The target is translation initiation factor IF-1.

Target sequence: MAKKDGAIEVEGRVVEPLPNAMFRIELENGHKVLAHISGKMRQHYIRILPEDRVVVELSPYDLSRGRIVYRYK

Starting nanobody, numbered sequentially along the chain: QVQLQESGGGLVQAGGSLRLSCAASGSTSNILGVGWYRQAPGKQRELLASILNNGTIDYADSVKDRFTISRDNAKNTVYLQINSLKPEDTAVYYCNSLNPSSSRRLVDYWGQGTQVTVSS

Co-folded model of the target and the binder:
């Protein structure tokens, strides 16, 4: 049986920044998750602002937390 | 693949309380979270409360002082206790489940809804 990466990608809207470089993200169904910016995006100085559209990578073991891996222009 | 059935709605006087139930059947081990929503006629469906598989709970600001979500894993049932009801709480209440899809996305399954009517 092939082992599959459990990561789930979802789109959401940035609601507000939080301490420690975290962000509150609202998904299209209204659920909210906390996410930090990915190291790659931080290395490229990507800024995340309220109302930005983002892709968040979630673990199926903890859907309340994720990693922002993409920001739409 | 997952079936959800809400129950517990009805007619209640303002100030009263109801306990709504969302019973899940089918592939319940795949459920990643459950949310309670409501929709009044002519309005958009709104998320009221959610509980994720790790136990994380969130509430909409409009209801966080009056509504309580809980879960009984043995019964595959999620509850919403709705207290201090007001006429503006009148709506159809829906539960949904968040499930993984084969494309690494989330999929929603919805119940049929249960009517809550609050009389003044």
């Amino acid at each position: 049986m092939a082992k599959k990466d459990g990561a789930i990608e979802v789109e959401g809207r940035v609601v507000e920044p939080l301490p420690n470089a975290m962000f509150r993200i609202e998904l299209e169904n209204g659920h909210k998750v906390l996410a930090h910016i990915s190291g790659k995006m931080r290395q490229h100085y990507i800024r995340i602002l309220p109302e930005d559209r983002v892709v968040v990578e979630l673990s199926p073991y903890d859907l309340s937390r994720g990693r922002i891996v993409y920001r739409y222009k | 693949q997952v079936q959800l059935q809400e129950s517990g709605g009805g007619l209640v006087q303002a100030g009263g309380s109801l306990r709504l139930s969302c019973a899940a059947s089918g592939s319940t081990s795949n459920i990643l979270g459950v949310g309670w929503y409501r929709q009044a006629p002519g309005k958009q469906r709104e998320l009221l409360a959610s509980i994720l598989n790790n136990g994380t709970i969130d509430y909409a600001d409009s209801v966080k002082d009056r509504f309580t979500i809980s879960r009984d894993n043995a019964k595959n049932t999620v509850y919403l206790q709705i207290n201090s009801l007001k006429p503006e709480d009148t709506a159809v209440y829906y539960c949904n489940s968040l499930n993984p899809s084969s494309s690494r996305r989330l999929v929603d399954y919805w119940g049929q809804g249960t009517q809550v009517t609050v009389s003044s």

All structures and binding effects described here were predicted by computer, and none was measured in a lab.

The first mutant combined L32V in CDR1, D58Y in CDR2 and R104Y in CDR3, and it ranked far lower than the starting design. Originally, the binder's Leu32 lay against the target's Pro60 and Leu63, Asp58 grazed the target's Lys32, and Arg104 formed a backbone-to-backbone hydrogen bond with the target's Glu9. The mutant could not be placed reliably on the target, and no single substitution could be blamed.

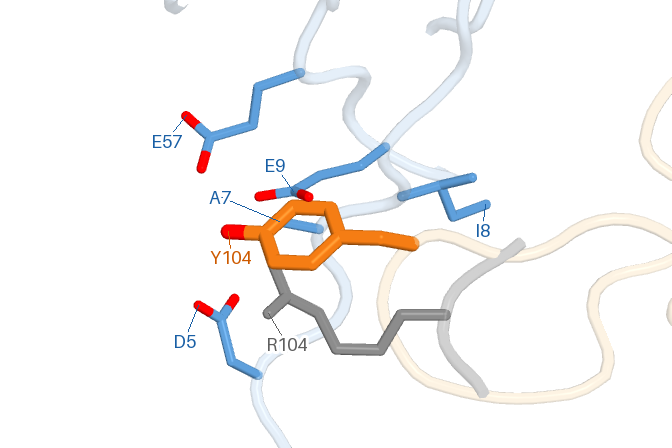
R104Y laid onto the earlier design's pose near the target's Ala7, Ile8, Glu9 and Glu57, with the old side chain gray, the new one orange and target residues blue. Only one of the repeated predictions is pictured each time, with dashes for its possible hydrogen bonds; the description keeps to bonds found in a majority of the models.

N96S, R104M and R105L, all in CDR3 of the starting design, were together predicted to be harmful. Asn96 had only brushed the target's His31, and Arg105 the target's Ile8 and Glu9. The binding geometry became uncertain. Removing both arginines beside an acidic stretch of the target may have cost some electrostatic attraction.

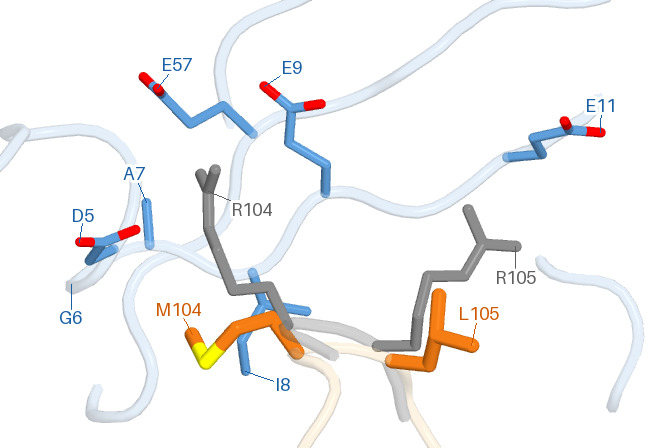
R104M and R105L near the target's Ile8, Glu9, Glu11 and Glu57.

R104W alone also ranked lower than the starting design, again without a dependable pose. Tryptophan could in principle make the same backbone hydrogen bond to the target's Glu9, so the change in charge or bulk seemed a likelier cause in this background.

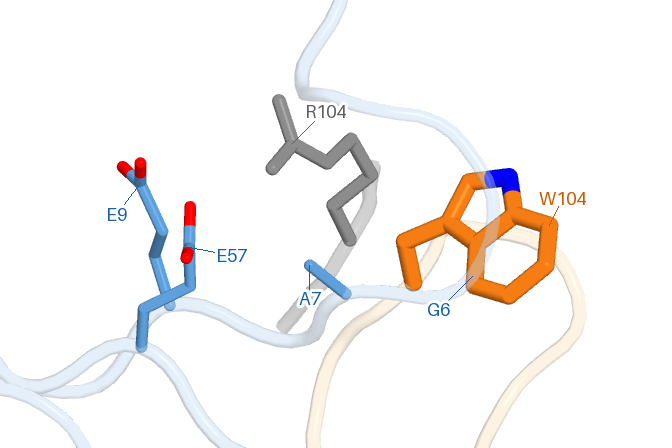
R104W near the target's Gly6, Ala7, Glu9 and Glu57.

With L52F in CDR2, the nanobody was expected to be a stronger binder. Leu52 had rested on the target's Leu63 and Ser64, whereas Phe52 spanned His31 and Leu63. The broad ring probably covered the space between these strand and loop residues better. The binder's Ser50 also gained a hydrogen bond to His31, and its Arg105 a salt bridge with Glu11. This became the best design so far.

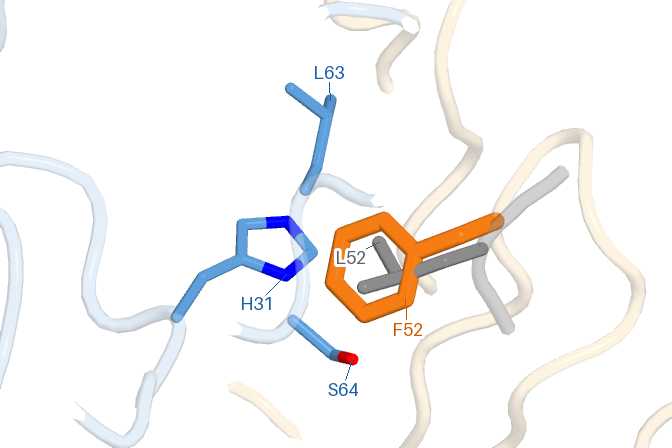
L52F with the target's His31, Leu63 and Ser64.

Adding L32W to that design was predicted to be harmful. The tryptophan kept leucine's contacts with the target's Pro60 and Leu63 and reached Ile8 as well. However, the binder lost a hydrogen bond from Asn53 to the Pro60 backbone, along with the Arg105 salt bridge. The large ring may have crowded the neighboring loops despite touching more of the target.

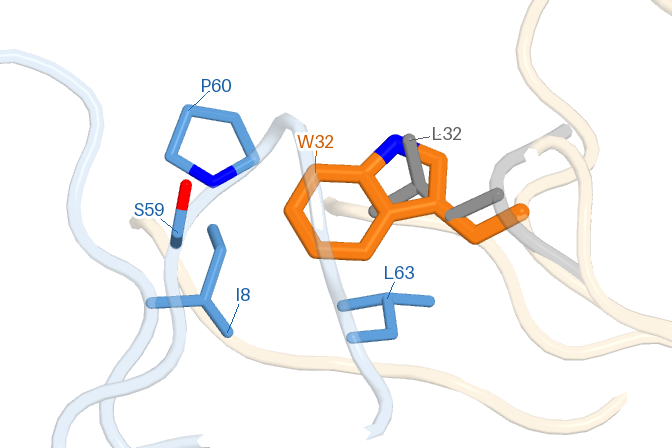
L32W with the target's Ile8, Pro60 and Leu63.

L32G, at the same position, ranked higher than the best design so far and was kept. Glycine gave up leucine's packing and only skimmed the target's Leu63, but the binder's Pro100 now settled against Ile8 and Pro60. Removing the side chain plausibly let CDR3 approach that hydrophobic patch. The binder's Ser50 traded its hydrogen bond to His31 for packing. The Asn53 bond and Arg105 salt bridge disappeared here too, so their loss alone could not explain the tryptophan result.

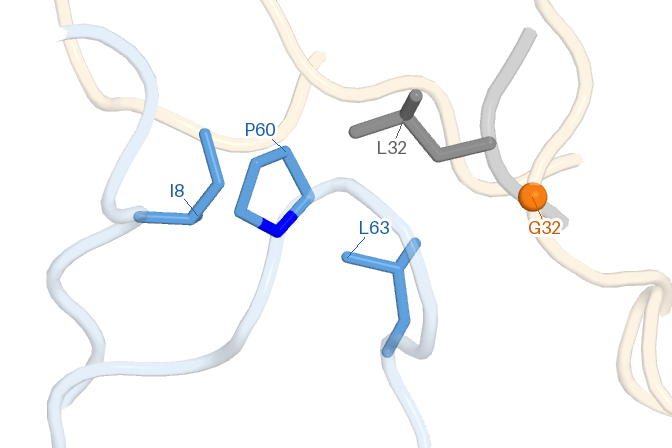
L32G with the target's Ile8, Pro60 and Leu63.

The next mutant carried N54S, P100I and R104W and was expected to be a stronger binder. In CDR2, Ser54 kept asparagine's hydrogen bond to the target's Asp62 and also nestled against it. In CDR3, Ile100 extended proline's coverage of Ile8 and Pro60 to Leu63, a good chemical match for a branched hydrocarbon. Arg104 had by then been contacting the target's Ala7 and Glu9 and forming a salt bridge with Glu57. Trp104 instead lay across Asp5, Gly6, Ile8 and Pro60 and hydrogen-bonded to the Lys4 backbone.

The binder's Ser50 and Asn53 also regained their hydrogen bonds. All three substitutions were carried forward, though their contributions could not be separated. Since R104W had ranked lower on its own, its effect may have depended on the surrounding residues.

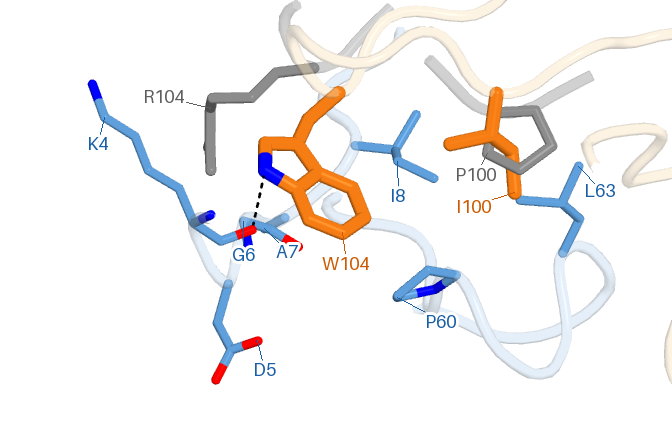
R104W and P100I with the target's Lys4, Asp5, Gly6, Ile8, Pro60 and Leu63.

L106P in CDR3 was predicted to be very harmful. Leu106 had fitted against the target's Ile8, Val10 and Leu63, and the proline mutant had no trustworthy pose. Proline has a shorter reach and restricts the backbone, so it may have both uncovered this nonpolar surface and distorted the loop.

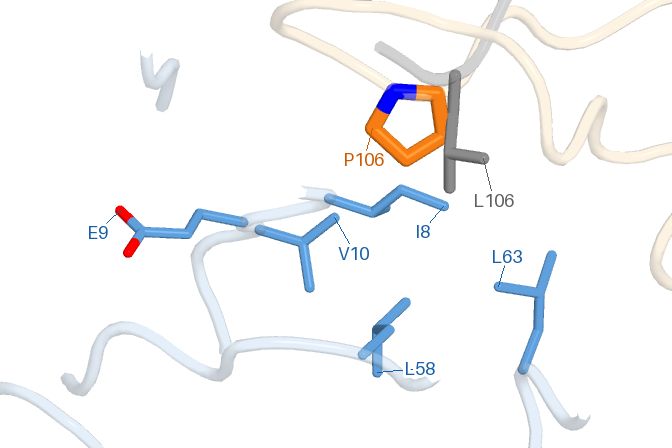
L106P near the target's Ile8, Val10, Leu58 and Leu63.

The prediction for W104Y was that it was harmless, with about the same rank, and tryptophan stayed. Tyrosine still covered the target's Gly6, Ile8 and Pro60, but lacked the Asp5 contact and the hydrogen bond to Lys4. This suggested that those two interactions added little and that either aromatic ring could serve here.

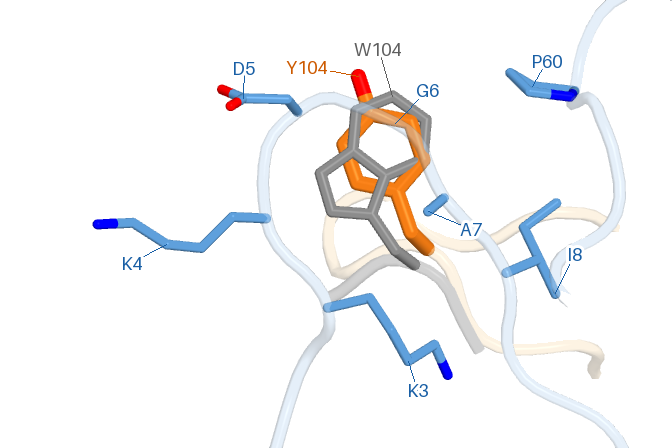
W104Y with the target's Lys4, Asp5, Gly6, Ile8 and Pro60.

G33A in CDR1 ranked higher and became the best design so far. Glycine had been only marginally in contact with the target's Leu63, and alanine made similarly faint contact with Leu63 and His31. The clearer changes were nearby, where the binder's Phe52 reached the target's Val33 and its Leu98 closed onto Leu63. The added methyl group may have filled a small gap or steadied the loop, helping its neighbors pack.

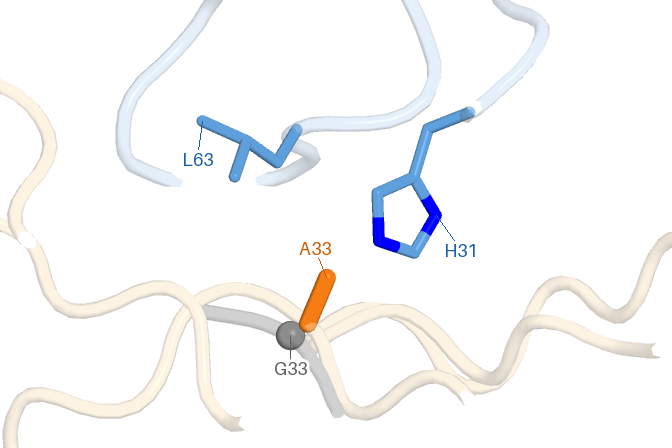
G33A with the target's His31 and Leu63.

F52Y gave what was expected to be a weaker binder. Phe52 had been lying against the target's His31, Val33, Leu63 and Ser64. Tyrosine kept the last two and formed hydrogen bonds to His31 and the backbone of the target's Lys32, but no longer packed against His31 or Val33. The new bonds apparently did not repay the lost packing and the cost of taking a hydroxyl out of water.

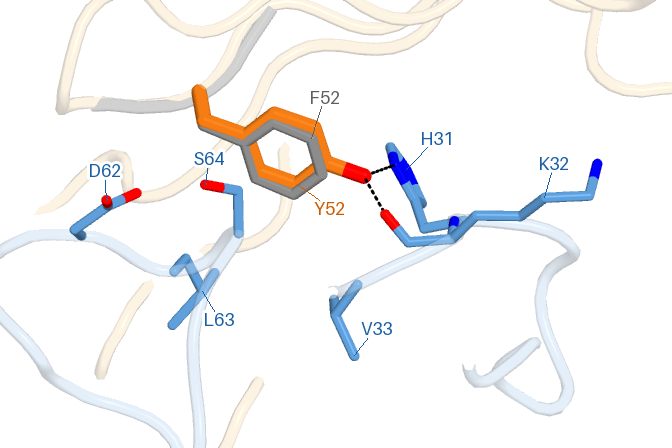
F52Y with the target's His31, Lys32, Val33, Leu63 and Ser64.

Combining S50D, F52Y and S54T in CDR2 ranked far lower than the best design so far. Asp50 preserved serine's hydrogen bond to the target's His31. Tyr52 again bonded to the target's Lys32 backbone and lost the packing on His31 and Val33, while Thr54 touched Asp62 without serine's hydrogen bond. The binder's Tyr37 and Asn96 gained bonds to His31, but Asn53 let go of the Pro60 and Leu63 backbones. The drop exceeded that for F52Y alone, suggesting an added cost from one or both of the other substitutions.

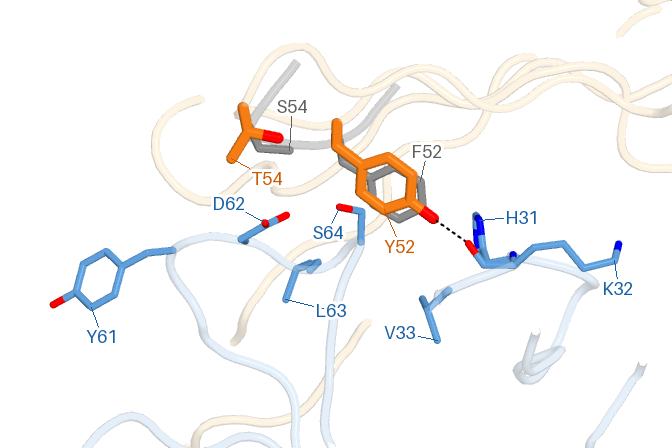
F52Y and S54T with the target's His31, Lys32, Val33, Asp62, Leu63 and Ser64.

L106V was predicted to be harmful. Where leucine had covered the target's Ile8, Val10 and Leu63, valine scarcely reached Ile8, and the binder's Leu98 also came away from Leu63. Valine is hydrophobic too, so the likely problem was length, a shortcoming it shared with proline.

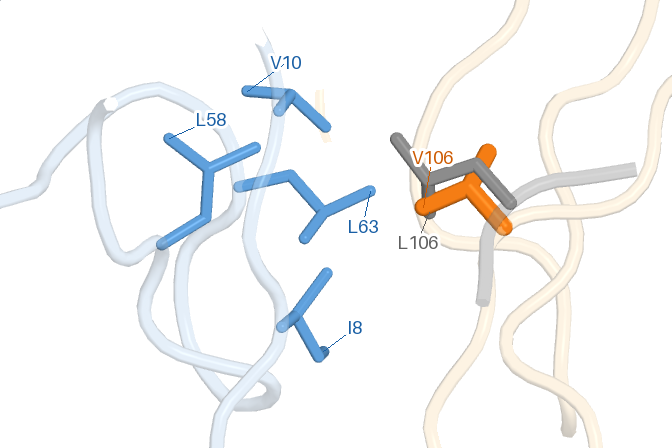
L106V with the target's Ile8, Val10, Leu58 and Leu63.

The G32T mutant was expected to be a much weaker binder. Threonine pressed against the target's Leu63, which glycine had hardly met. Meanwhile, the binder's Phe52 lost the target's Val33, and Asn53 lost its bonds to the Pro60 and Leu63 backbones. Taken with the leucine and tryptophan results, this suggested that a side chain at binder position 32 got in the way of more useful contacts.

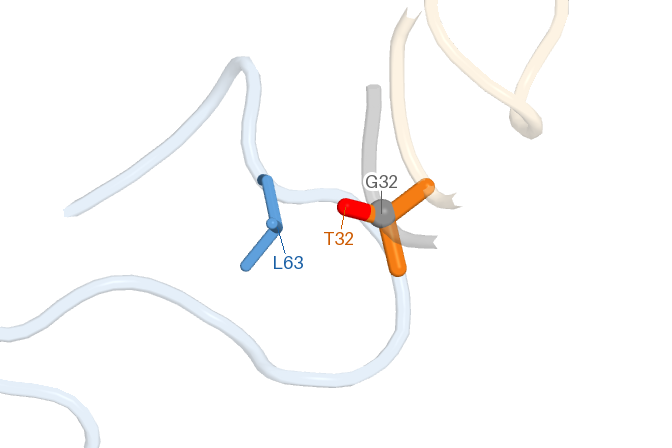
G32T with the target's Leu63.

T56L in CDR2 ranked lower. Threonine had both touched the target's Ser64 and hydrogen-bonded to it, whereas leucine could only touch it. A small hydroxyl-bearing residue evidently suited this polar partner better than a larger, greasy one.

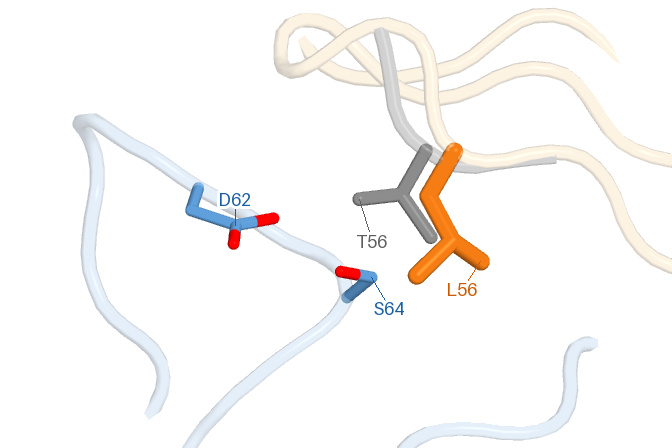
T56L with the target's Asp62 and Ser64.

Together, S50D, F52P and N53G were predicted to be very harmful. They replaced the binder's hydrogen-bond partner for the target's His31, the ring covering His31, Val33, Leu63 and Ser64, and the asparagine holding the Pro60 and Leu63 backbones. No convincing pose emerged. Adjacent proline and glycine might also have reshaped CDR2, but the individual effects remained unknown.

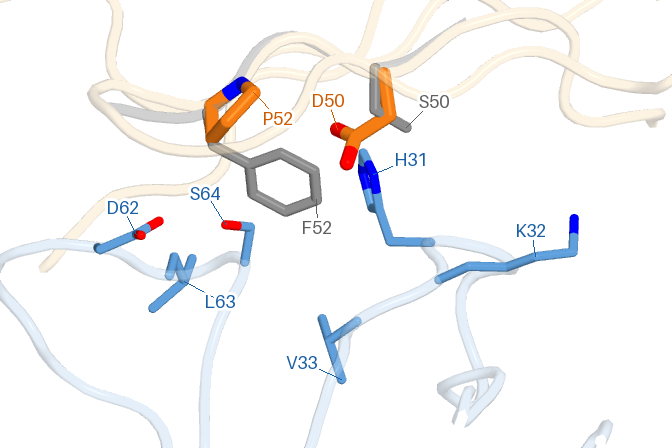
F52P and S50D laid onto the earlier design's pose near the target's His31, Val33, Leu63 and Ser64.

F52Q ranked far lower than the best design so far and left the nanobody's placement uncertain. Glutamine's flexible, polar side chain was probably a poor replacement for a flat ring lying against the target's His31, Val33 and Leu63.

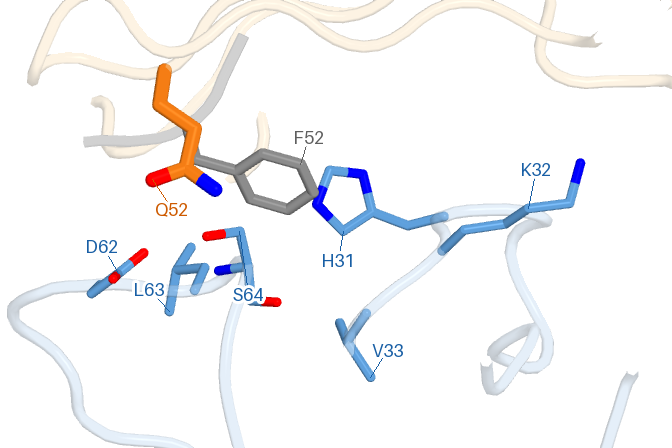
F52Q near the target's His31, Val33, Leu63 and Ser64.

A mutant with A33V, S54Q and D58Y was expected to be a much weaker binder. Its valine leaned on the target's His31, which alanine had only grazed. Gln54 still touched Asp62 but moved its hydrogen bond to the Tyr61 backbone, and Tyr58 met the target's Arg24 and Lys32 where aspartate had made little contact. The binder's Tyr37 gained contacts with Asn29 and His31. Against these gains, Asn53 lost its bonds to the Pro60 and Leu63 backbones and Leu98 lost Leu63. The larger side chains may have shifted the binder off that loop, though none was tested alone.

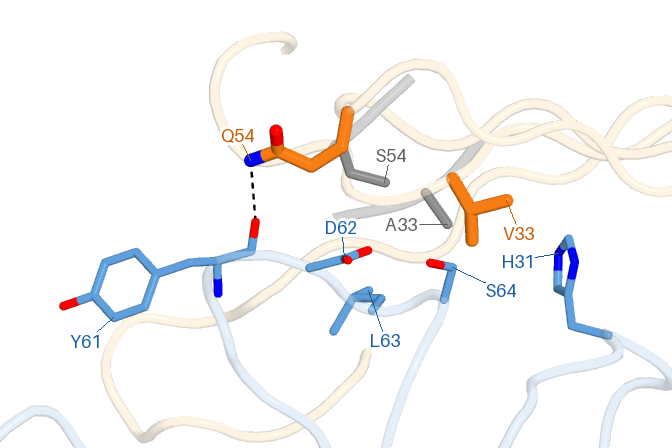
S54Q and A33V with the target's His31, Tyr61, Asp62 and Leu63.

F52V was predicted to be very harmful. Valine retained the target's Leu63 and Ser64 but fell short of its His31 and Val33. The binder's Ser50 lost its bond to His31, and both Leu98 and Ile100 lost Leu63, while Asn53 picked up a contact with Tyr61. Hydrophobicity alone seemed insufficient here without phenylalanine's reach.

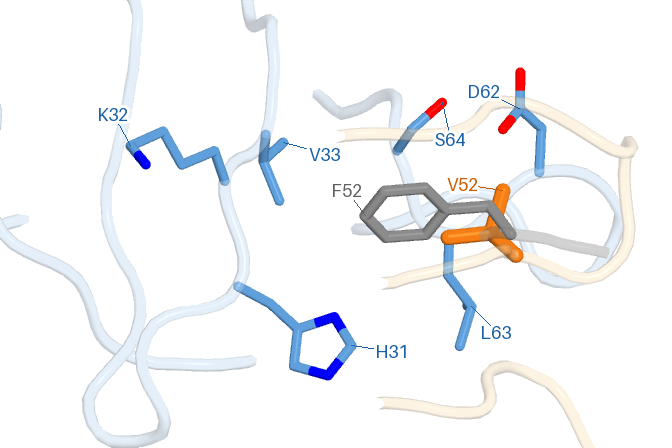
F52V with the target's His31, Val33, Leu63 and Ser64.

The best design overall carried L32G, G33A, L52F, N54S, P100I and R104W. It ranked far higher than the starting nanobody, and its interface was predicted with confidence.

Final sequence: QVQLQESGGGLVQAGGSLRLSCAASGSTSNIGAVGWYRQAPGKQRELLASIFNSGTIDYADSVKDRFTISRDNAKNTVYLQINSLKPEDTAVYYCNSLNISSSWRLVDYWGQGTQVTVSS

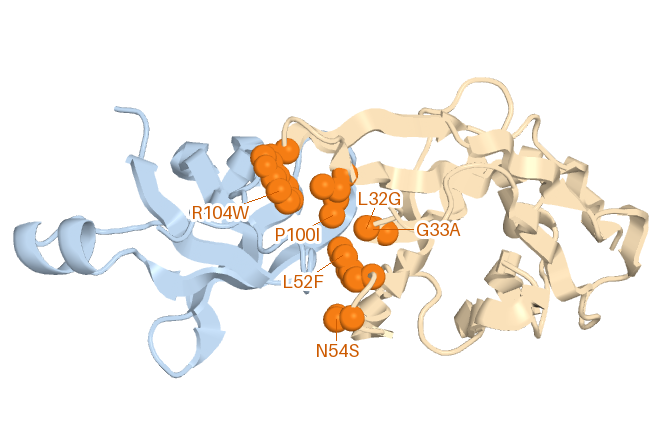
The final complex, with the target pale blue, the binder pale orange and the side chains that differ from the start shown as orange spheres.

For this target, the predictions favored nonpolar coverage of the patch formed by Ile8, Val10, Pro60 and Leu63, extending to His31 and Val33. On the binder, that meant phenylalanine at 52, leucine's full reach at 106, and Leu98 and Ile100 gathered around the target's Leu63. Either tryptophan or tyrosine served at 104, although tryptophan was unfavorable in the starting background. In CDR1, glycine at 32 and alanine at 33 appeared to leave room for that packing.

Around it, the favored design used compact polar residues: Ser50 for the target's His31, Asn53 for the Pro60 and Leu63 backbones, Ser54 for Asp62 and Thr56 for Ser64. Framework residues Tyr37 and Leu47 met the target's Asn29 to His31 stretch, but were never varied.

The predictions argued against a side chain at binder position 32, polar groups or a short side chain at 52, valine or proline at 106, and losing the hydroxyl at 56. Extra contacts were generally unfavorable when they came at the expense of the packing on the target's Leu63 and Val33 or the hydrogen bonds to its Pro60 to Ser64 loop.